# Minibinder design review: ferredoxin-like protein YfhL

The target is the putative ferredoxin-like protein YfhL from Nitrospirota, or possibly one domain of it.

Target sequence: MALLITAECINCGACLPECPNEAIFETRGDAEAKGNHVGDGQGVGNDIYVITHDRCTECVGHFDEPQCAAVCPVDNCCIADPAYPETTDVLLDKARTLNPDKAIDPAKVWSGVRN

Starting binder: SAAELYRSRRKHIRALKALFKAPSKKNAIDALEAIEKTILIARRLRDKFMVRLMKKNAPIIYDYFVRDDPDVLNSSSYKKVMELVNN

Predicted structure:
Amino acid sequence: MALLITAECINCGACLPECPNEAIFETRGDAEAKGNHVGDGQGVGNDIYVITHDRCTECVGHFDEPQCAAVCPVDNCCIADPAYPETTDVLLDKARTLNPDKAIDPAKVWSGVRN
Amino acid sequence: SAAELYRSRRKHIRALKALFKAPSKKNAIDALEAIEKTILIARRLRDKFMVRLMKKNAPIIYDYFVRDDPDVLNSSSYKKVMELVNN
């Protein structure tokens, strides 16, 4: 899964500096201005951070779990994006594209959508 | 130092999570103290993004948890944070 940020977001910004791939933006407009795509299920309202699936690997290549969910003060705010049910193979490929010089152990790759 | 800023930011994250899980005067004051400390460290390091982020968090704590609690409103922690936010 790529993750999304739900409308339960309180606009605290705790997640943004914790993302290792710079996938989180203050608004849909900020993300799109930098050439990123944001799914239609996000960015409702002006006070919600957004995640671009272009750069979200669910922290594959960096951490054992998504850091945005780990630091968010609101339970179930950073969750699986059903529009982007990315398997472990897809997340691994994305991580290698984003960080081609980083070695990633395939046995440690996880996805919220299992194939 | 960057390590000092990181530790202070993580303390704020923990305090904010605790406040949402169990609203209380203590948890609100802890979150406000962490905001104050993080702003001061971030200013020293010229981290304008972190200063803006912390200033943004103060109204969130006020709107959700402080508005109806005069003990928090009159605390030195709240007054210090609001001074930093307004400057």

All structures here are computed, and every effect on binding is a prediction drawn from them, not a measurement.

## Design 1: K17R and R52V

Binder K17, in helix 1, hydrogen-bonds to the backbone of target A70 and rests against V71 and P73. Binder R52, in helix 3, forms a salt bridge with target E26. With both mutated, predicted binding is essentially unchanged, and the starting binder remains the incumbent.

R17 bonds to the target backbone at A70 and C72. V52 loses target E26, but binder K56 takes up the salt bridge, which may compensate.

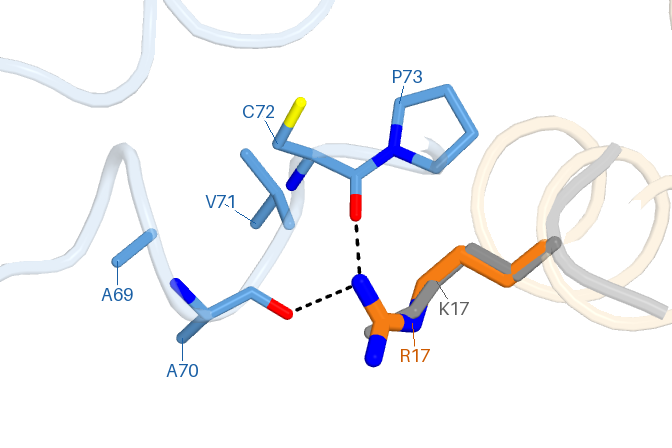
K17R beside target A69 through P73, with the old side chain gray, the new one orange and target residues blue. Here and below, any dashes link polar atoms that lie close in one sampled model; the text follows the consensus of the predictions, so the two can differ.

## Design 2: I13A and Y64R

Binder I13, in helix 1, lies against target A14 and V71, while binder Y64, in helix 3, grazes target I10. The design is predicted to bind more tightly and becomes the incumbent.

A13 retains target V71, and R64 remains peripheral. Binder R9 gains a hydrogen bond to the target P17 backbone, and binder R10 reaches target Q67 and V71. The smaller alanine may let helix 1 settle better, though either mutation could be responsible.

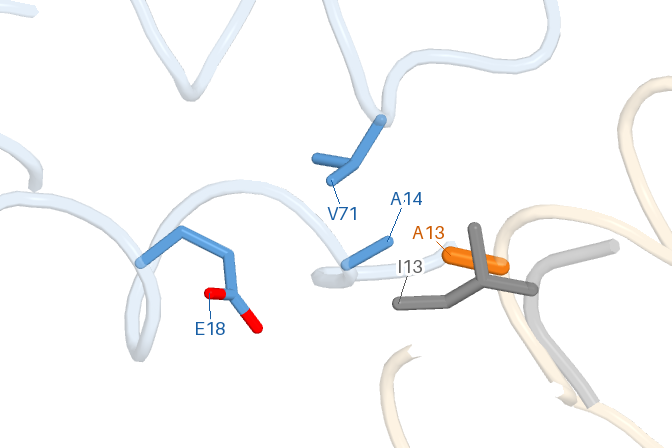
I13A with target A14, E18 and V71.

## Design 3: P59K and D71E

Neither binder P59, in helix 3, nor D71, in helix 4, touches the target consistently. Predicted binding stays about level, so neither mutation is kept.

The new side chains also lie outside the interface, which probably explains the indifference, although binder K56 loses a hydrogen bond to target N11.

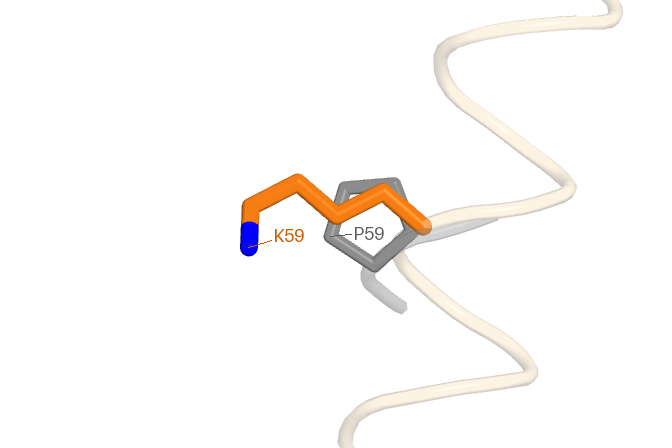
P59K, with no target residue near enough to show.

## Design 4: K17F and N57I

Both binder residues hydrogen-bond to target backbone, K17 at A70 and helix 3's N57 at C12. With hydrophobic replacements, the design is predicted to bind much more weakly and is dropped.

No reliable placement emerges, so its contacts are unknown. Neither new side chain can hydrogen-bond, and burying backbone groups without partners is a plausible cost.

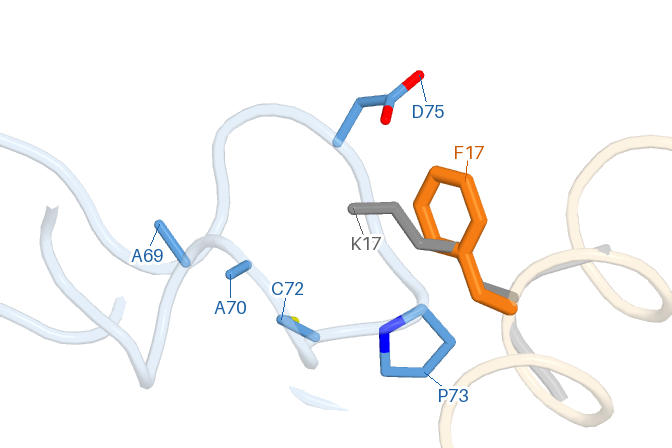
K17F overlaid on the incumbent's pose, near target A69, A70, C72, P73 and D75.

## Design 5: R9K and M50I

Binder R9, in helix 1, bonds to the target P17 backbone and pairs with E18. Binder M50, in helix 3, leans on the same proline. Predicted binding is far weaker, and the incumbent stands.

The modelled complex is too uncertain to interpret. Lysine keeps the charge but lacks arginine's branched hydrogen-bonding group, and isoleucine is less flexible than methionine; either could spoil the fit.

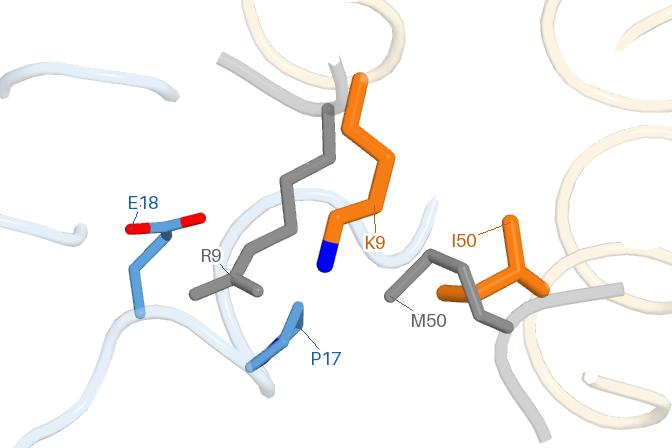
R9K and M50I with target P17 and E18.

## Design 6: H12F and R14K

Binder H12 and R14 sit in helix 1 without lasting target contacts. The pair of mutations yields a new incumbent, predicted to bind more tightly.

Neither F12 nor K14 engages the target, so the contacts do not explain the gain.

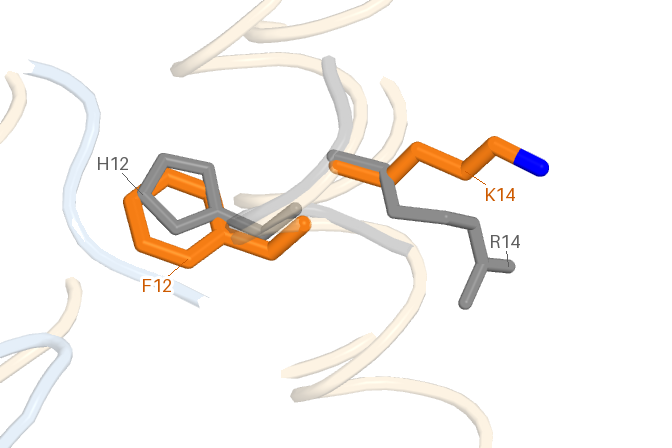
H12F and R14K, with no target residue within drawing range.

## Design 7: L16V and L53S

Binder L16, in helix 1, covers target C12 and P73, and binder L53, in helix 3, meets target G13 and P17. Shortening both gives a design predicted to bind much more weakly, and the leucines stay.

The binder's placement becomes uncertain. The smaller side chains probably leave gaps over this largely nonpolar surface, though their effects cannot be separated.

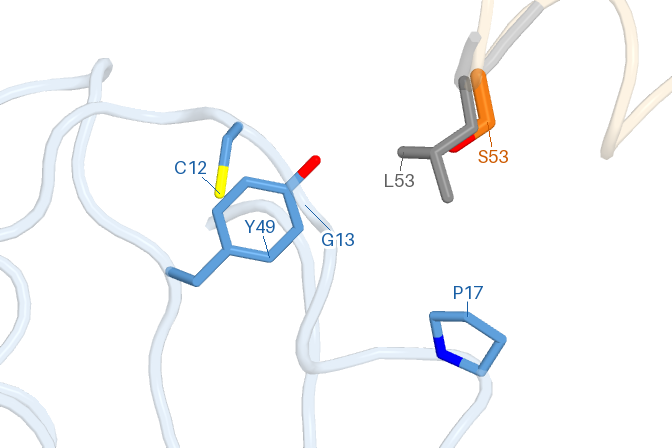
L53S overlaid on the incumbent's pose, with target C12, G13, P17 and Y49.

## Design 8: A2S and R9H

Binder A2, early in helix 1, has no regular target partner, whereas R9 holds target P17 and E18. This design is predicted to bind more tightly, and both mutations carry forward.

S2 stays off the interface. H9 nestles against target A14, P17 and E18 and hydrogen-bonds to E18. Binder Y6 now meets target P17, and binder K17 adds target C72 packing and a bond to the A69 backbone. A compact polar ring may suit this spot better than a long cation.

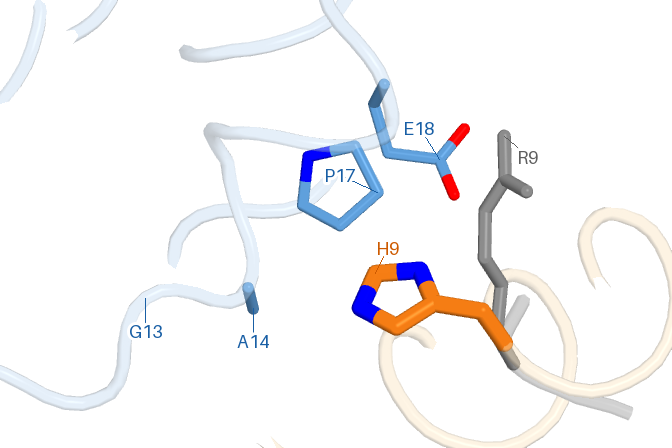
R9H with target G13, A14, P17 and E18.

## Design 9: H9S and R52N

These mutations replace the binder's ring against target A14, P17 and E18 and its salt bridge to target E26. The result is predicted to bind far more weakly and is set aside.

S9 only brushes target P17 and E18, N52 has no lasting partner, and binder Y6 leaves target P17. Lost ring packing is the likelier cause, since design 1 tolerates losing R52, albeit in another background.

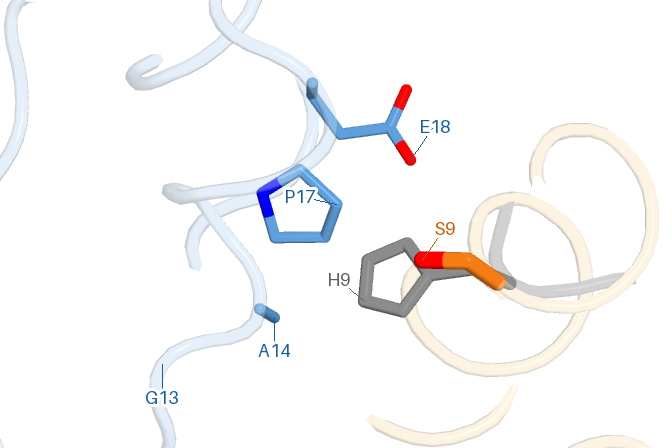
H9S with target G13, A14, P17 and E18.

## Design 10: K17V and K56S

Binder K17 bonds to the target backbone at A69, A70 and C72, and binder K56, in helix 3, bonds to target N11 and Y49. Without these lysines the design is predicted to bind more weakly, so the incumbent holds.

V17 still touches target V71 and P73, while S56 merely skims target C12. A new hydrogen bond from binder Y6 to target E18 apparently cannot replace those lost.

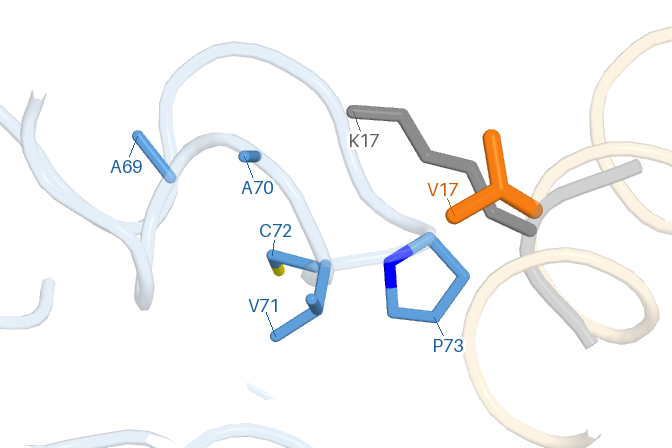
K17V beside target A69 through P73.

## Design 11: K17L and R52P

Binder K17 grips the target backbone around A70, and R52 pairs with target E26. Predicted binding falls steeply, and both mutations are discarded.

The binder shifts: L17 lies against target I10, P73 and V74, and binder H9 leaves target E18 for C12 and G13. P52 makes no consistent contact. Lost backbone bonds may let the binder slide, and proline may distort helix 3.

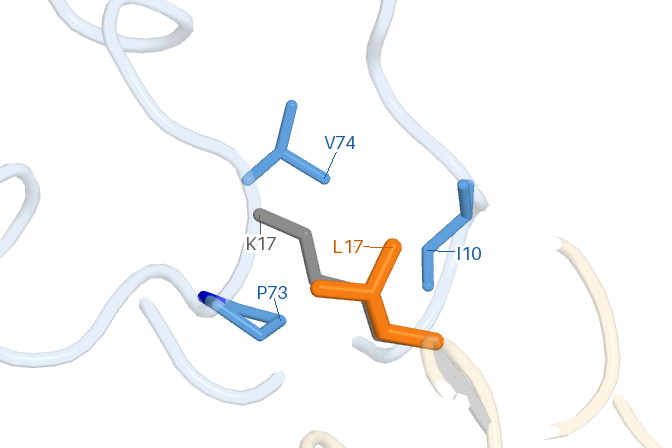
K17L with target I10, P73 and V74, the old binder overlaid on the variant's pose.

## Design 12: F20V and R52Y

Binder F20, in helix 1, spans target I10 and P73, while R52 supplies the salt bridge to target E26. The design is predicted to bind more weakly and is not kept.

V20 reaches only target P73, and Y52 hydrogen-bonds to target E26. Binder K17 loses its target A69 bond and C72 packing, and binder L53 leaves target G13. Valine may be too small to seat this edge of the interface.

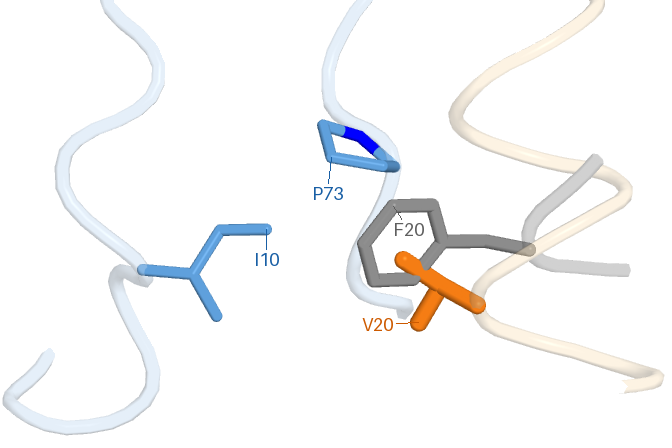
F20V with target I10 and P73.

## Design 13: H9L and R52A

Binder H9 and R52 engage the target glutamates E18 and E26, respectively. Making both nonpolar gives much weaker predicted binding, leaving the incumbent in place.

There is no trustworthy pose to inspect. Neither replacement can hydrogen-bond to a carboxylate, and leucine may fit poorly where a flat ring sits.

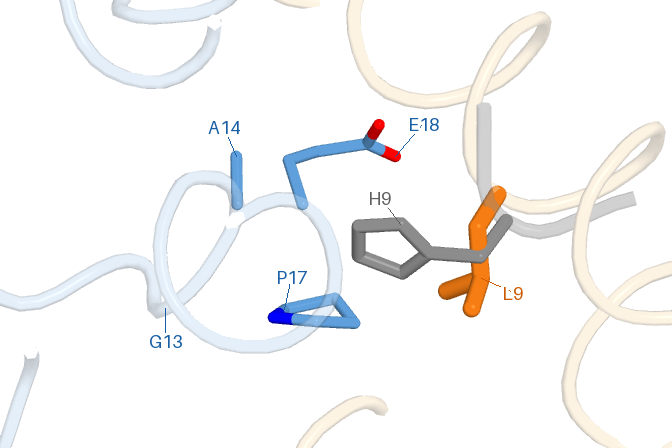
H9L with target G13, A14, P17 and E18.

## Design 14: R52K and K56R

Binder R52 pairs with target E26, while K56 bonds to target Y49 and N11, including the N11 backbone. The swapped design is predicted to bind more weakly and is passed over.

Both new residues form salt bridges with target E26, and R56 touches C12 instead of N11 and Y49. With charge preserved, the loss suggests that lysine's particular hydrogen bonds matter more than an extra ion pair.

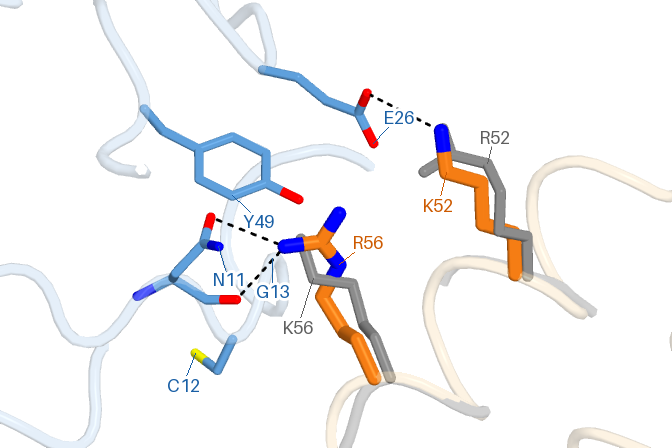
K56R and R52K with target N11, C12, G13, E26 and Y49.

## Design 15: R10D and R52H

Binder R10, in helix 1, pairs with target E18 and bonds to Q67; binder R52 pairs with target E26. Predicted binding is about the same, and the incumbent stays.

D10 puts a negative charge near target E18, H52 hydrogen-bonds to target E26, and binder F49 also reaches that glutamate. Binder L53 and K56 lose some contacts. Tolerance of the charge reversal suggests that the R10 salt bridge contributes little.

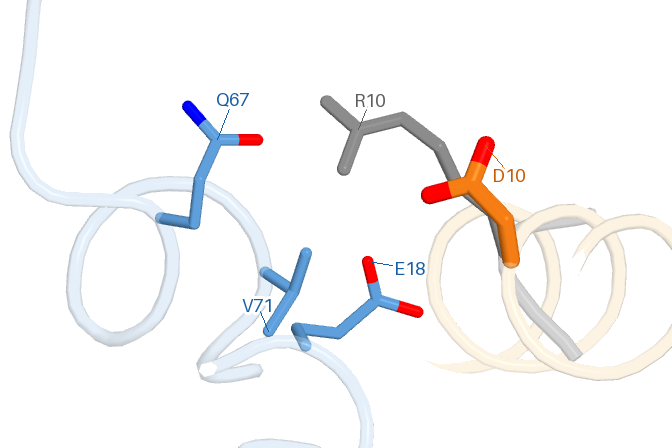
R10D with target E18, Q67 and V71.

## Design 16: Y6A and R10L

In the binder's helix 1, Y6 rests on target P17, and R10 engages target E18 and Q67. The design is predicted to bind more tightly and takes over as incumbent.

A6 only grazes target E18, while L10 lies against it without a salt bridge. The contacts do not explain the improvement, although alanine's preference for helices may help.

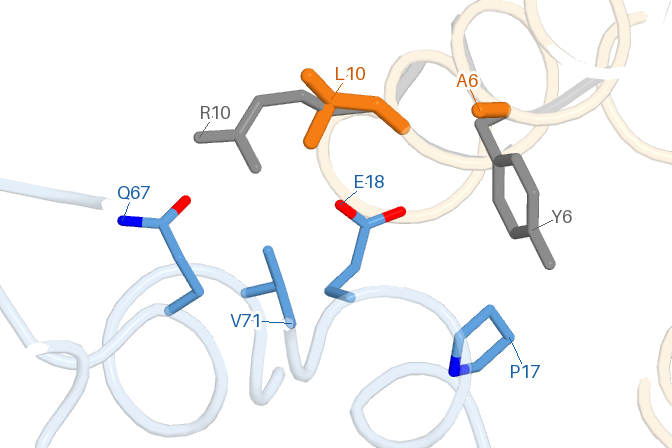
R10L and Y6A with target P17, E18, Q67 and V71.

## Combined mutations: A2S, Y6A, R9H, R10L, H12F, I13A, R14K and Y64R

Design 16 is the best overall. Its interface is confidently modelled, and it is predicted to bind far more tightly than the starting binder.

Final binder: SSAELARSHLKFAKALKALFKAPSKKNAIDALEAIEKTILIARRLRDKFMVRLMKKNAPIIYDRFVRDDPDVLNSSSYKKVMELVNN

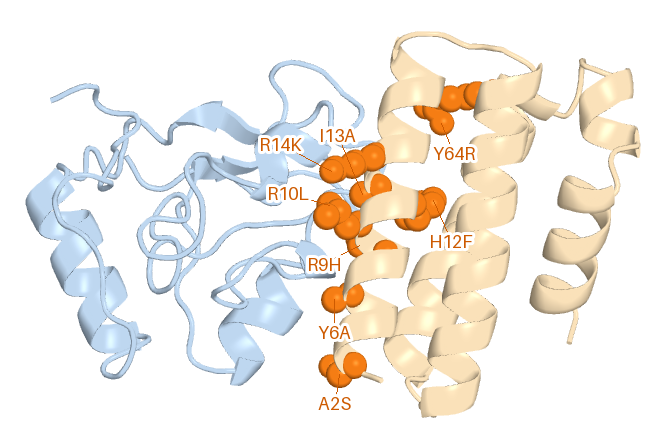
The final complex, with the target pale blue, the binder pale orange and side chains that differ from the start as orange spheres.

## What the predictions favor

Binder helices 1 and 3 carry the interface. Because mutations come in pairs, preferences at single positions remain inferences.

The predictions favor substantial hydrophobic side chains at binder L16, F20 and L53, covering target I10, C12, G13, P17 and P73, with binder M50 alongside. Around these they favor well-placed hydrogen bonds: binder H9 to target E18, K17 to the target backbone around A70, K56 to target N11 and Y49, and N57 to the target C12 backbone. Arginine also appears acceptable at binder position 17.

Alanine suits binder positions 6 and 13, and position 10 accepts leucine. Binder R52 is retained opposite target E26, but its salt bridge appears dispensable in some combinations.

The predictions argue against shrinking the central hydrophobic residues, making the hydrogen-bonding positions 9, 17 and 57 nonpolar, or putting proline at position 52. Even charge-preserving swaps deserve caution, since shape and hydrogen-bond geometry seem to matter more here than charge alone.